Interviewer: What surface of the target does this nanobody cover?

Designer: Mainly a stretch of helices and their connecting loop, plus part of a strand, on a bacterial stress-response A/B barrel domain-containing protein. All the structures and outcomes here are computed predictions, untested by experiment.

Interviewer: The target sequence is: MLDHYVMFKLKAEYKKDLGEIVKQLKQLQKDVPAIKYSEVLVDQLHGPNSFDVMFHIRVANKETFKKDYMLHPKHIPVQKYIEARVCGIADIDVES

The starting nanobody, numbered sequentially rather than by an antibody scheme, is: EVQLVESGGGLVQAGGFLRLSCELRGSTFSNYIMAWFRQAPGKEREFVAGMFPDGDTAEFVKGRFTISRDNAKSTVYLQMSSLKPEDTAIYFCARIKPDGGSGSSIFDIYWGRGTQVTVSS

Modelled complex:
Amino acid sequence: MLDHYVMFKLKAEYKKDLGEIVKQLKQLQKDVPAIKYSEVLVDQLHGPNSFDVMFHIRVANKETFKKDYMLHPKHIPVQKYIEARVCGIADIDVES
Amino acid sequence: EVQLVESGGGLVQAGGFLRLSCELRGSTFSNYIMAWFRQAPGKEREFVAGMFPDGDTAEFVKGRFTISRDNAKSTVYLQMSSLKPEDTAIYFCARIKPDGGSGSSIFDIYWGRGTQVTVSS
């Protein structure tokens, strides 16, 4: 299994869009069959080192992530929406 | 100057076949995903198929559309079979530079002008 974790920090003017971002991220589980499990976590402490939201997905392996998730036609618009609104992105990928 | 030159669109009956071509000028395939998107009237562009620099493919019109590449001609193809009226759209060639290692973002999409595909019932 491959676990992909990505965190987003929103630009100040787009913090109001967090709810829509969460909605779109949750919808990916329904739209992308390769996703075996997902979760969306929203930051609660709002410290100087905090991001605003974390998205976690689990897929079968690295090949599935590349070929069936990354360029999926339902994923690309979500990624473009989020990219326009963030000032920070971090990720980690763990295969087990 | 980078150019993407699409050709091969047209009118075809349902069940038919088309092959779209996209010649890449002013650039190489190295480090780029070459892709096809489509846009039906009133809809957003949607990803159809792509080919990674290493030749791996991602194809989302299951069993009907196949992407291929001729490196000597700097040309990427979309072979379309068993066409249906819902495949009617403008088809765009695209050059995508993914971000570094993880592939978690898609930053730089360079678009062609598009070629119309119309599938009649």
């Amino acid at each position: 299994m491959l676990d992909h974790y990505v965190m987003f920090k929103l630009k100040a003017e787009y913090k109001k869009d967090l709810g829509e971002i969460v909605k779109q991220l949750k919808q990916l589980q329904k739209d992308v069959p390769a996703i075996k499990y997902s979760e969306v976590l929203v930051d609660q402490l709002h410290g100087p080192n905090s991001f605003d939201v974390m998205f976690h997905i689990r897929v079968a392996n690295k090949e599935t992530f590349k070929k069936d998730y990354m360029l999926h036609p339902k994923h690309i618009p979500v990624q473009k929406y989020i990219e326009a609104r963030v000032c920070g992105i971090a990720d980690i990928d763990v295969e087990s | 100057e980078v150019q993407l030159v699409e050709s091969g669109g047209g009118l075809v009956q349902a069940g038919g076949f088309l092959r779209l071509s996209c010649e890449l000028r002013g650039s190489t395939f190295s480090n780029y995903i070459m892709a096809w998107f489509r846009q039906a009237p009133g809809k957003e562009r949607e990803f159809v198929a792509g080919m990674f620099p290493d030749g791996d493919t991602a194809e989302f019109v299951k069993g009907r559309f196949t992407i291929s590449r001729d490196n000597a001609k700097s040309t990427v193809y979309l072979q379309m079979s068993s066409l249906k009226p819902e495949d009617t759209a403008i088809y765009f060639c695209a050059r995508i530079k993914p971000d570094g290692g993880s592939g978690s973002s898609i930053f730089d999409i360079y678009w062609g002008r598009g070629t119309q595909v119309t599938v009649s019932s």

How do they meet?

Designer: The binder's I33, F37, F47, F52 and F60 cover a patch formed chiefly by target M70, L71, P73 and I76. In CDR2, D54 and D56 form salt bridges with target K66, while CDR3 reaches target E83 and D91.

Interviewer: In CDR3, F107 rests against target E83. What does F107L do?

Designer: The predicted effect is positive, so this mutant becomes the parent, the design that further changes build on. Leucine only grazes E83. A large ring may be a poor neighbour for that acidic residue.

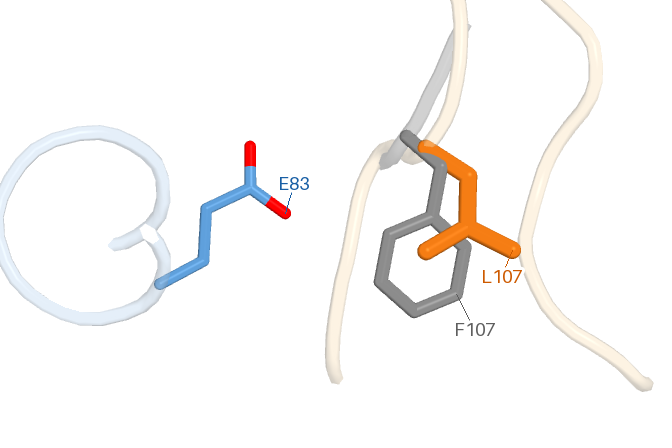
F107L beside target E83, with the old side chain gray, the new one orange and target residues blue. The close-ups each come from a single predicted structure, whose polar contacts are dashed; the text counts only contacts that most of the models share.

Interviewer: Binder S102 and S104 hydrogen-bond to target D91, and I109 brushes target K80. What about S102F/S104R/I109T?

Designer: The predicted effect is strongly negative, with no reliable placement of the binder. Trading both small hydroxyl side chains for bulky ones could disrupt the fit at D91, though no single change can be blamed.

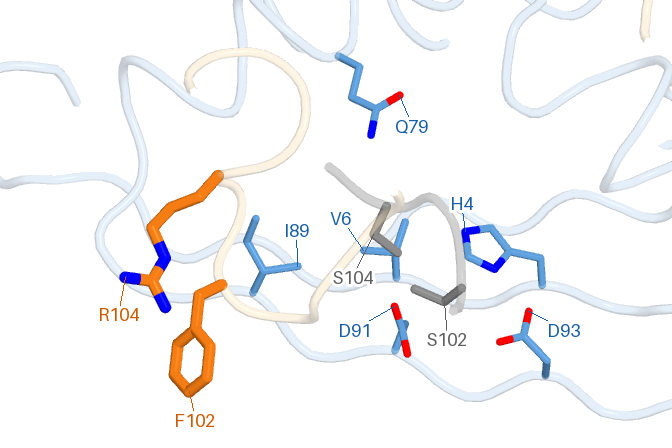
S102F and S104R overlaid on the parent's pose, near target H4, V6, D91 and D93.

Interviewer: Binder P98 has no consistent contact with the target. How does P98Y fare?

Designer: It has a large positive predicted effect and becomes the parent. Tyrosine lies against target M70, while binder S102 gains contact with target F65, and L107 with target K80 and E83. The ring probably extends the hydrophobic interface, and removing proline may let CDR3 settle differently.

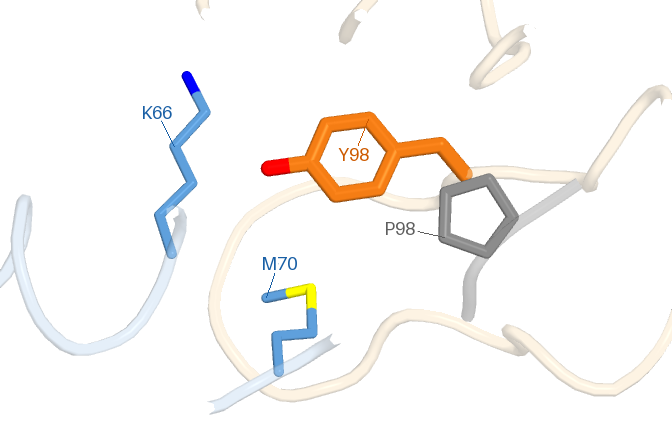
P98Y with target K66 and M70.

Interviewer: And S104I, where the binder's serine now just reaches target Q79?

Designer: The predicted effect is neutral, so the parent stays. Isoleucine meets target L71 and makes a backbone hydrogen bond to Q79. Its neighbours gain contacts with target E83 and A84, but binder L107 leaves target K80, so gains and losses may cancel.

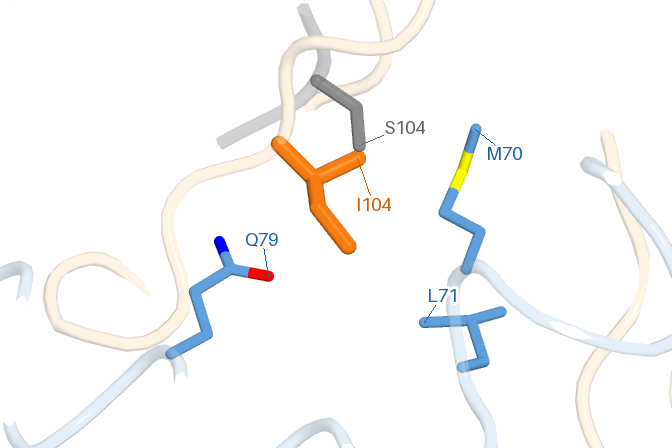
S104I with target M70, L71 and Q79.

Interviewer: Binder F52 covers target K66, M70 and L71, A58 sits against target K67, and S104 skims target Q79. What happens with F52Y/A58R/S104K?

Designer: A sharply negative predicted effect, and the binding pose becomes uncertain. Arginine near the target's lysines could cause repulsion, and tyrosine's hydroxyl may fit poorly, but the changes aren't separated here.

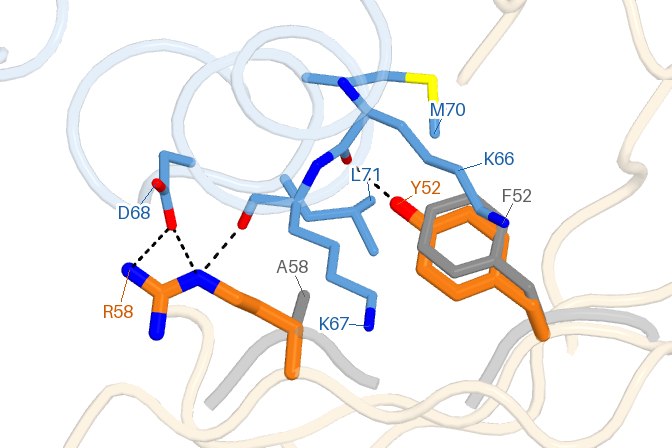
F52Y and A58R with target K66, K67, D68, M70 and L71.

Interviewer: What about A58G alone, at that contact with target K67?

Designer: Its predicted effect is strongly negative, leaving no dependable pose. Glycine removes the methyl group that meets K67 and loosens the backbone, and either could unsettle CDR2.

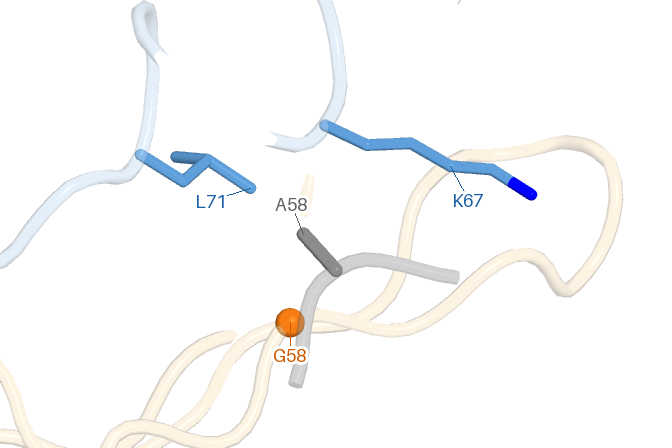
A58G with target K67 and L71.

Interviewer: Take G101V/S102D/I106K. Binder G101 grazes target M70, S102 touches target F65 and hydrogen-bonds to D93, and I106 lies against target Q79.

Designer: Together their predicted effect is neutral, and they aren't kept. V101 still only grazes M70. D102 touches target H4 and F65 but sits near the similarly charged D91, while K106 meets target E83. A favorable charge pairing may offset an unfavorable one.

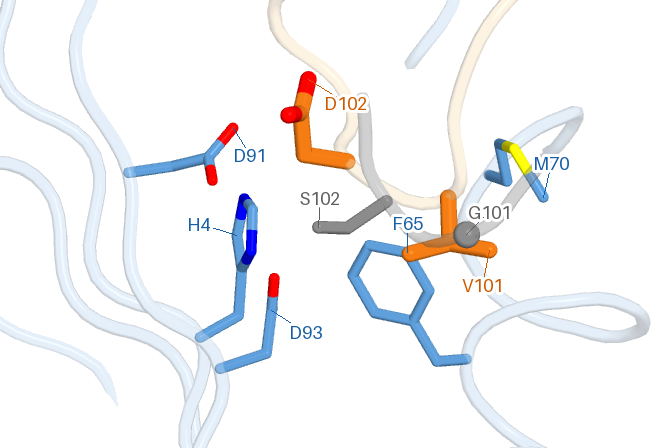
G101V and S102D with target H4, F65, M70, D91 and D93.

Interviewer: Binder I33 contacts target L71, Y98 contacts target M70, and G103 has no regular partner. What does I33L/Y98W/G103I give?

Designer: A large negative predicted effect. L33 keeps L71, but W98 moves to target K66, and I103 makes only glancing contacts. Binder D54 loses its salt bridge to K66 and F52 loses M70, although D56 gains a bridge to target K67. The added CDR3 bulk may displace CDR2.

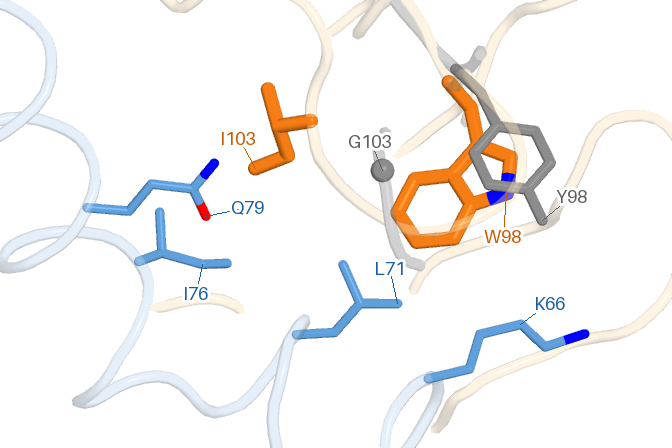
Y98W and G103I, with the parent overlaid on the new pose, near target K66, L71, I76 and Q79.

Interviewer: And I33V by itself, against target L71?

Designer: The prediction is essentially unchanged, and the parent keeps isoleucine. Valine still reaches L71, which suggests that a slightly smaller hydrophobic side chain suffices.

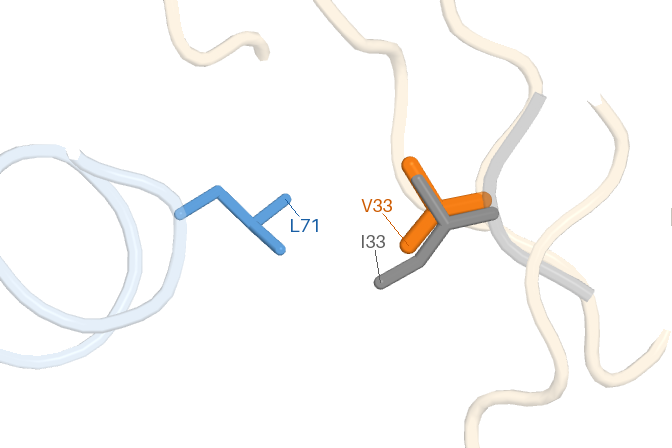
I33V with target L71.

Interviewer: Consider Y98L/S102T/L107R. Binder Y98 meets target M70, S102 meets target F65 and D93, and L107 lies along target Q79, K80 and E83.

Designer: Here the predicted effect is negative. T102 touches target D91, but neither L98 nor R107 holds a stable contact. Lost packing at those two positions is the likely cost, in unknown proportions.

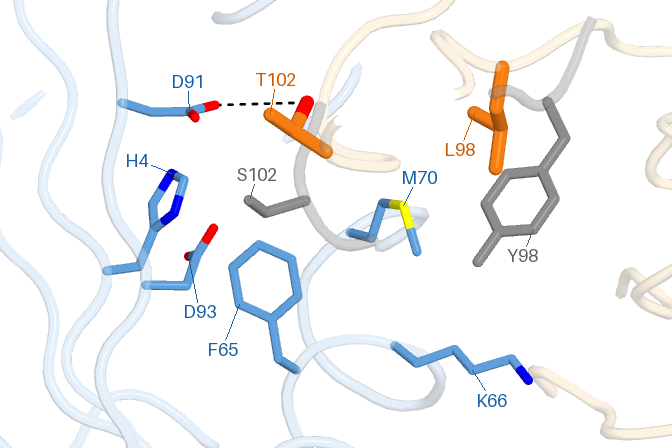
Y98L and S102T with target F65, M70, D91 and D93.

Interviewer: What does S104L make of the serine's faint contact with target Q79?

Designer: The predicted effect is about neutral, so serine stays. Leucine reaches target M70 and L71, and the loop gains hydrogen bonds to target Q79 and E83, while binder L107 loses target K80. As with isoleucine, extra contacts don't amount to a better design.

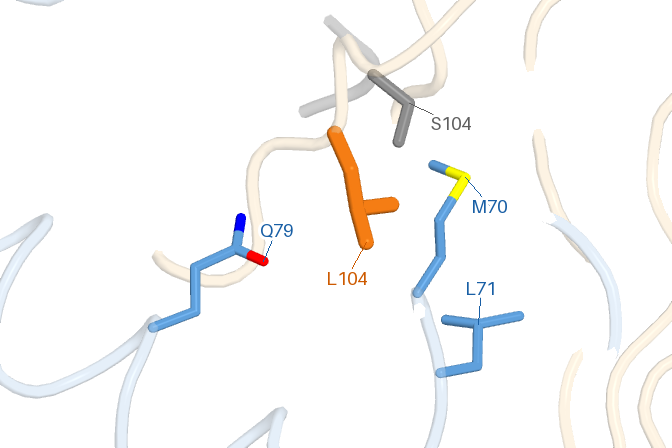
S104L with target M70, L71 and Q79.

Interviewer: The binder's F52 ring spans target K66, M70 and L71. How does F52M do?

Designer: The predicted effect is heavily negative, and no trustworthy pose emerges. Methionine is hydrophobic too, so the ring's flat, rigid shape seems to matter.

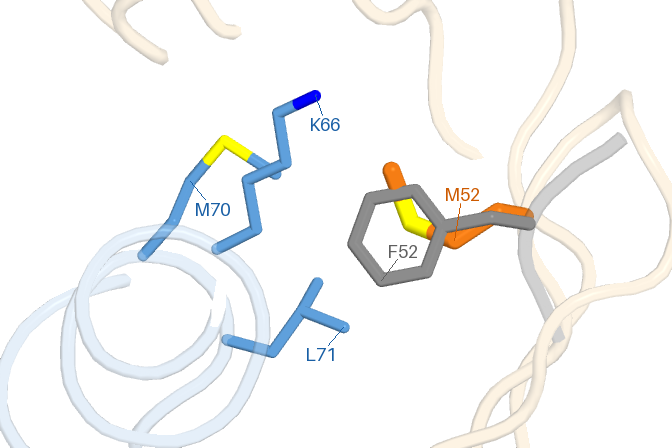
F52M with target K66, M70 and L71.

Interviewer: And F52T, facing the same target residues?

Designer: That also has a large negative predicted effect, with the binder's position unresolved. Threonine is probably too short and polar to cover the patch.

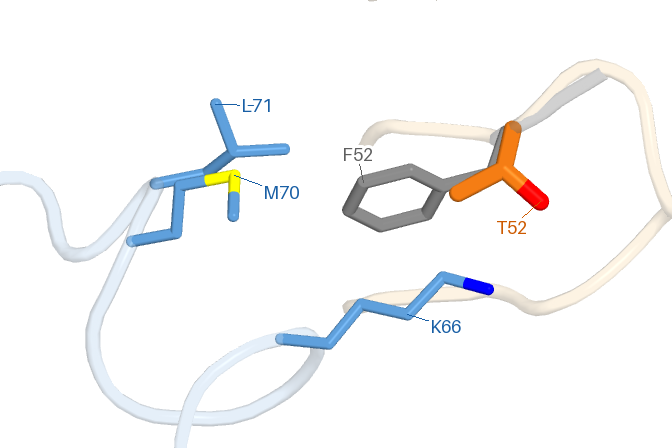
F52T overlaid on the parent's pose, with target K66, M70 and L71.

Interviewer: What about S102Y/I106F/L107Y? Binder S102 contacts target F65 and D93, I106 contacts target Q79, and L107 contacts target Q79, K80 and E83.

Designer: The combined predicted effect is negative. Y102 keeps F65 without the D93 hydrogen bond. F106 spreads over target L71, I76, Q79 and K80, and Y107 hydrogen-bonds to the backbone of target E83 and A84. These ample contacts don't explain the decline.

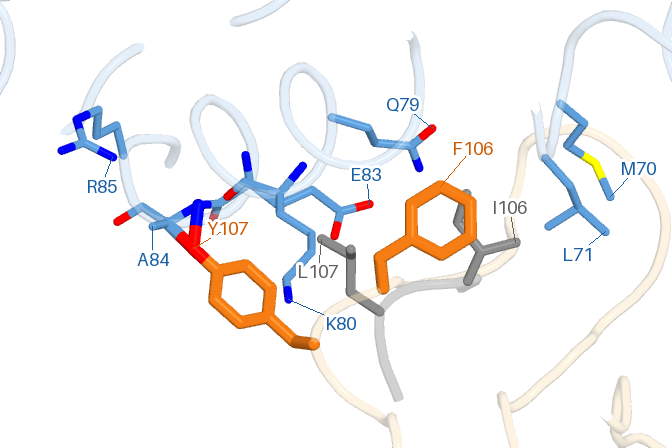
I106F and L107Y with target L71, Q79, K80, E83 and A84.

Interviewer: Binder I96 and K97 have no lasting target contact, and I106 rests on target Q79. What comes of I96L/K97T/I106K?

Designer: A positive predicted effect, making this the parent. L96 brushes target L71, T97 stays clear, and K106 lies against target E83. Binder S104 and S105 gain hydrogen bonds to target D91 and Q79 respectively. Binder L107 shifts its packing from target K80 and E83 to I76, and S102 leaves target F65. Lysine plausibly suits the acidic E83, but I106K also appears in a neutral mutant, so the gain may depend on the combination.

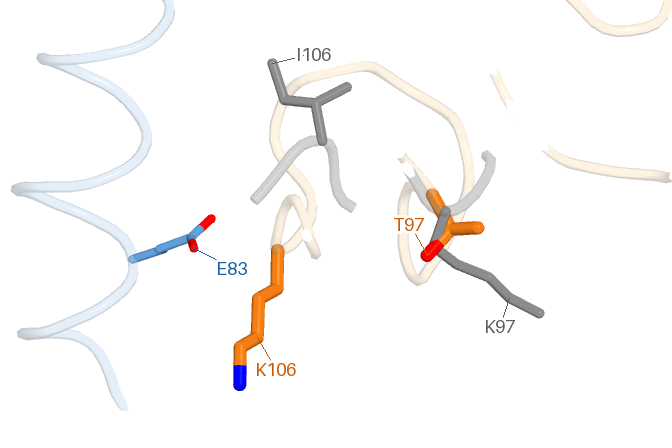
I106K and K97T, with the parent overlaid on the new pose and target E83 shown.

Interviewer: Binder L107 now sits on target I76, with backbone hydrogen bonds to target K80 and E83. What does L107H do?

Designer: Its predicted effect is strongly negative, and the complex can't be modelled with confidence. The more polar histidine probably substitutes poorly for leucine against I76.

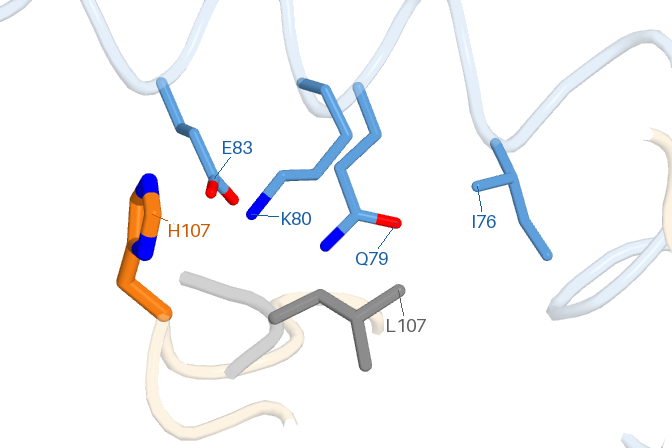
L107H overlaid on the parent's pose, with target I76, Q79, K80 and E83.

Interviewer: And A58Q, where the binder's alanine touches target K67?

Designer: The predicted effect is severely negative, with no reliable pose. Glutamine may be too large. Since glycine also fares badly, as does the mutant containing arginine, the site seems to fit a methyl group closely.

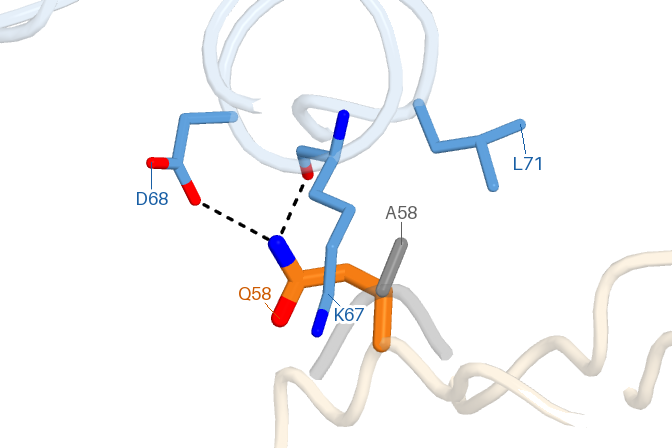
A58Q with target K67, D68 and L71.

Interviewer: Which design comes out best overall?

Designer: The one carrying I96L/K97T/P98Y/I106K/F107L. It is predicted to be far better than the start, with a confidently modelled interface. Its sequence is: EVQLVESGGGLVQAGGFLRLSCELRGSTFSNYIMAWFRQAPGKEREFVAGMFPDGDTAEFVKGRFTISRDNAKSTVYLQMSSLKPEDTAIYFCARLTYDGGSGSSKLDIYWGRGTQVTVSS

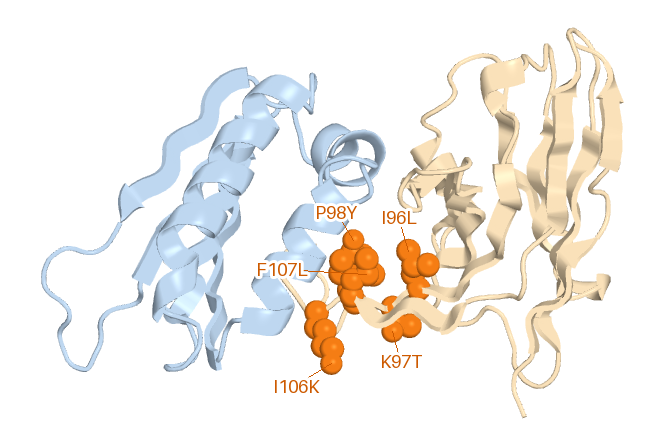
The whole final complex, with the target pale blue, the binder pale orange and side chains that differ from the start as orange spheres.

Interviewer: So what does this target want from a binder?

Designer: The predictions favor a hydrophobic cover over target M70, L71, P73 and I76. That means phenylalanine at binder position 52, tyrosine at 98, leucine at 107 and an aliphatic residue such as isoleucine or valine at 33, with alanine at 58 against target K67. Binder F37, F47 and F60 complete the cover, and D54 and D56 pair with target K66, though no mutant tests those five.

At the edge, the favored design has serines at 102 and 104 for target D91 and lysine at 106 beside target E83. Position 104 also tolerates isoleucine or leucine, without benefit. The predictions argue against replacing F52, shrinking or enlarging A58, putting histidine at 107, or loading CDR3 with several bulky side chains at once, even when they add contacts.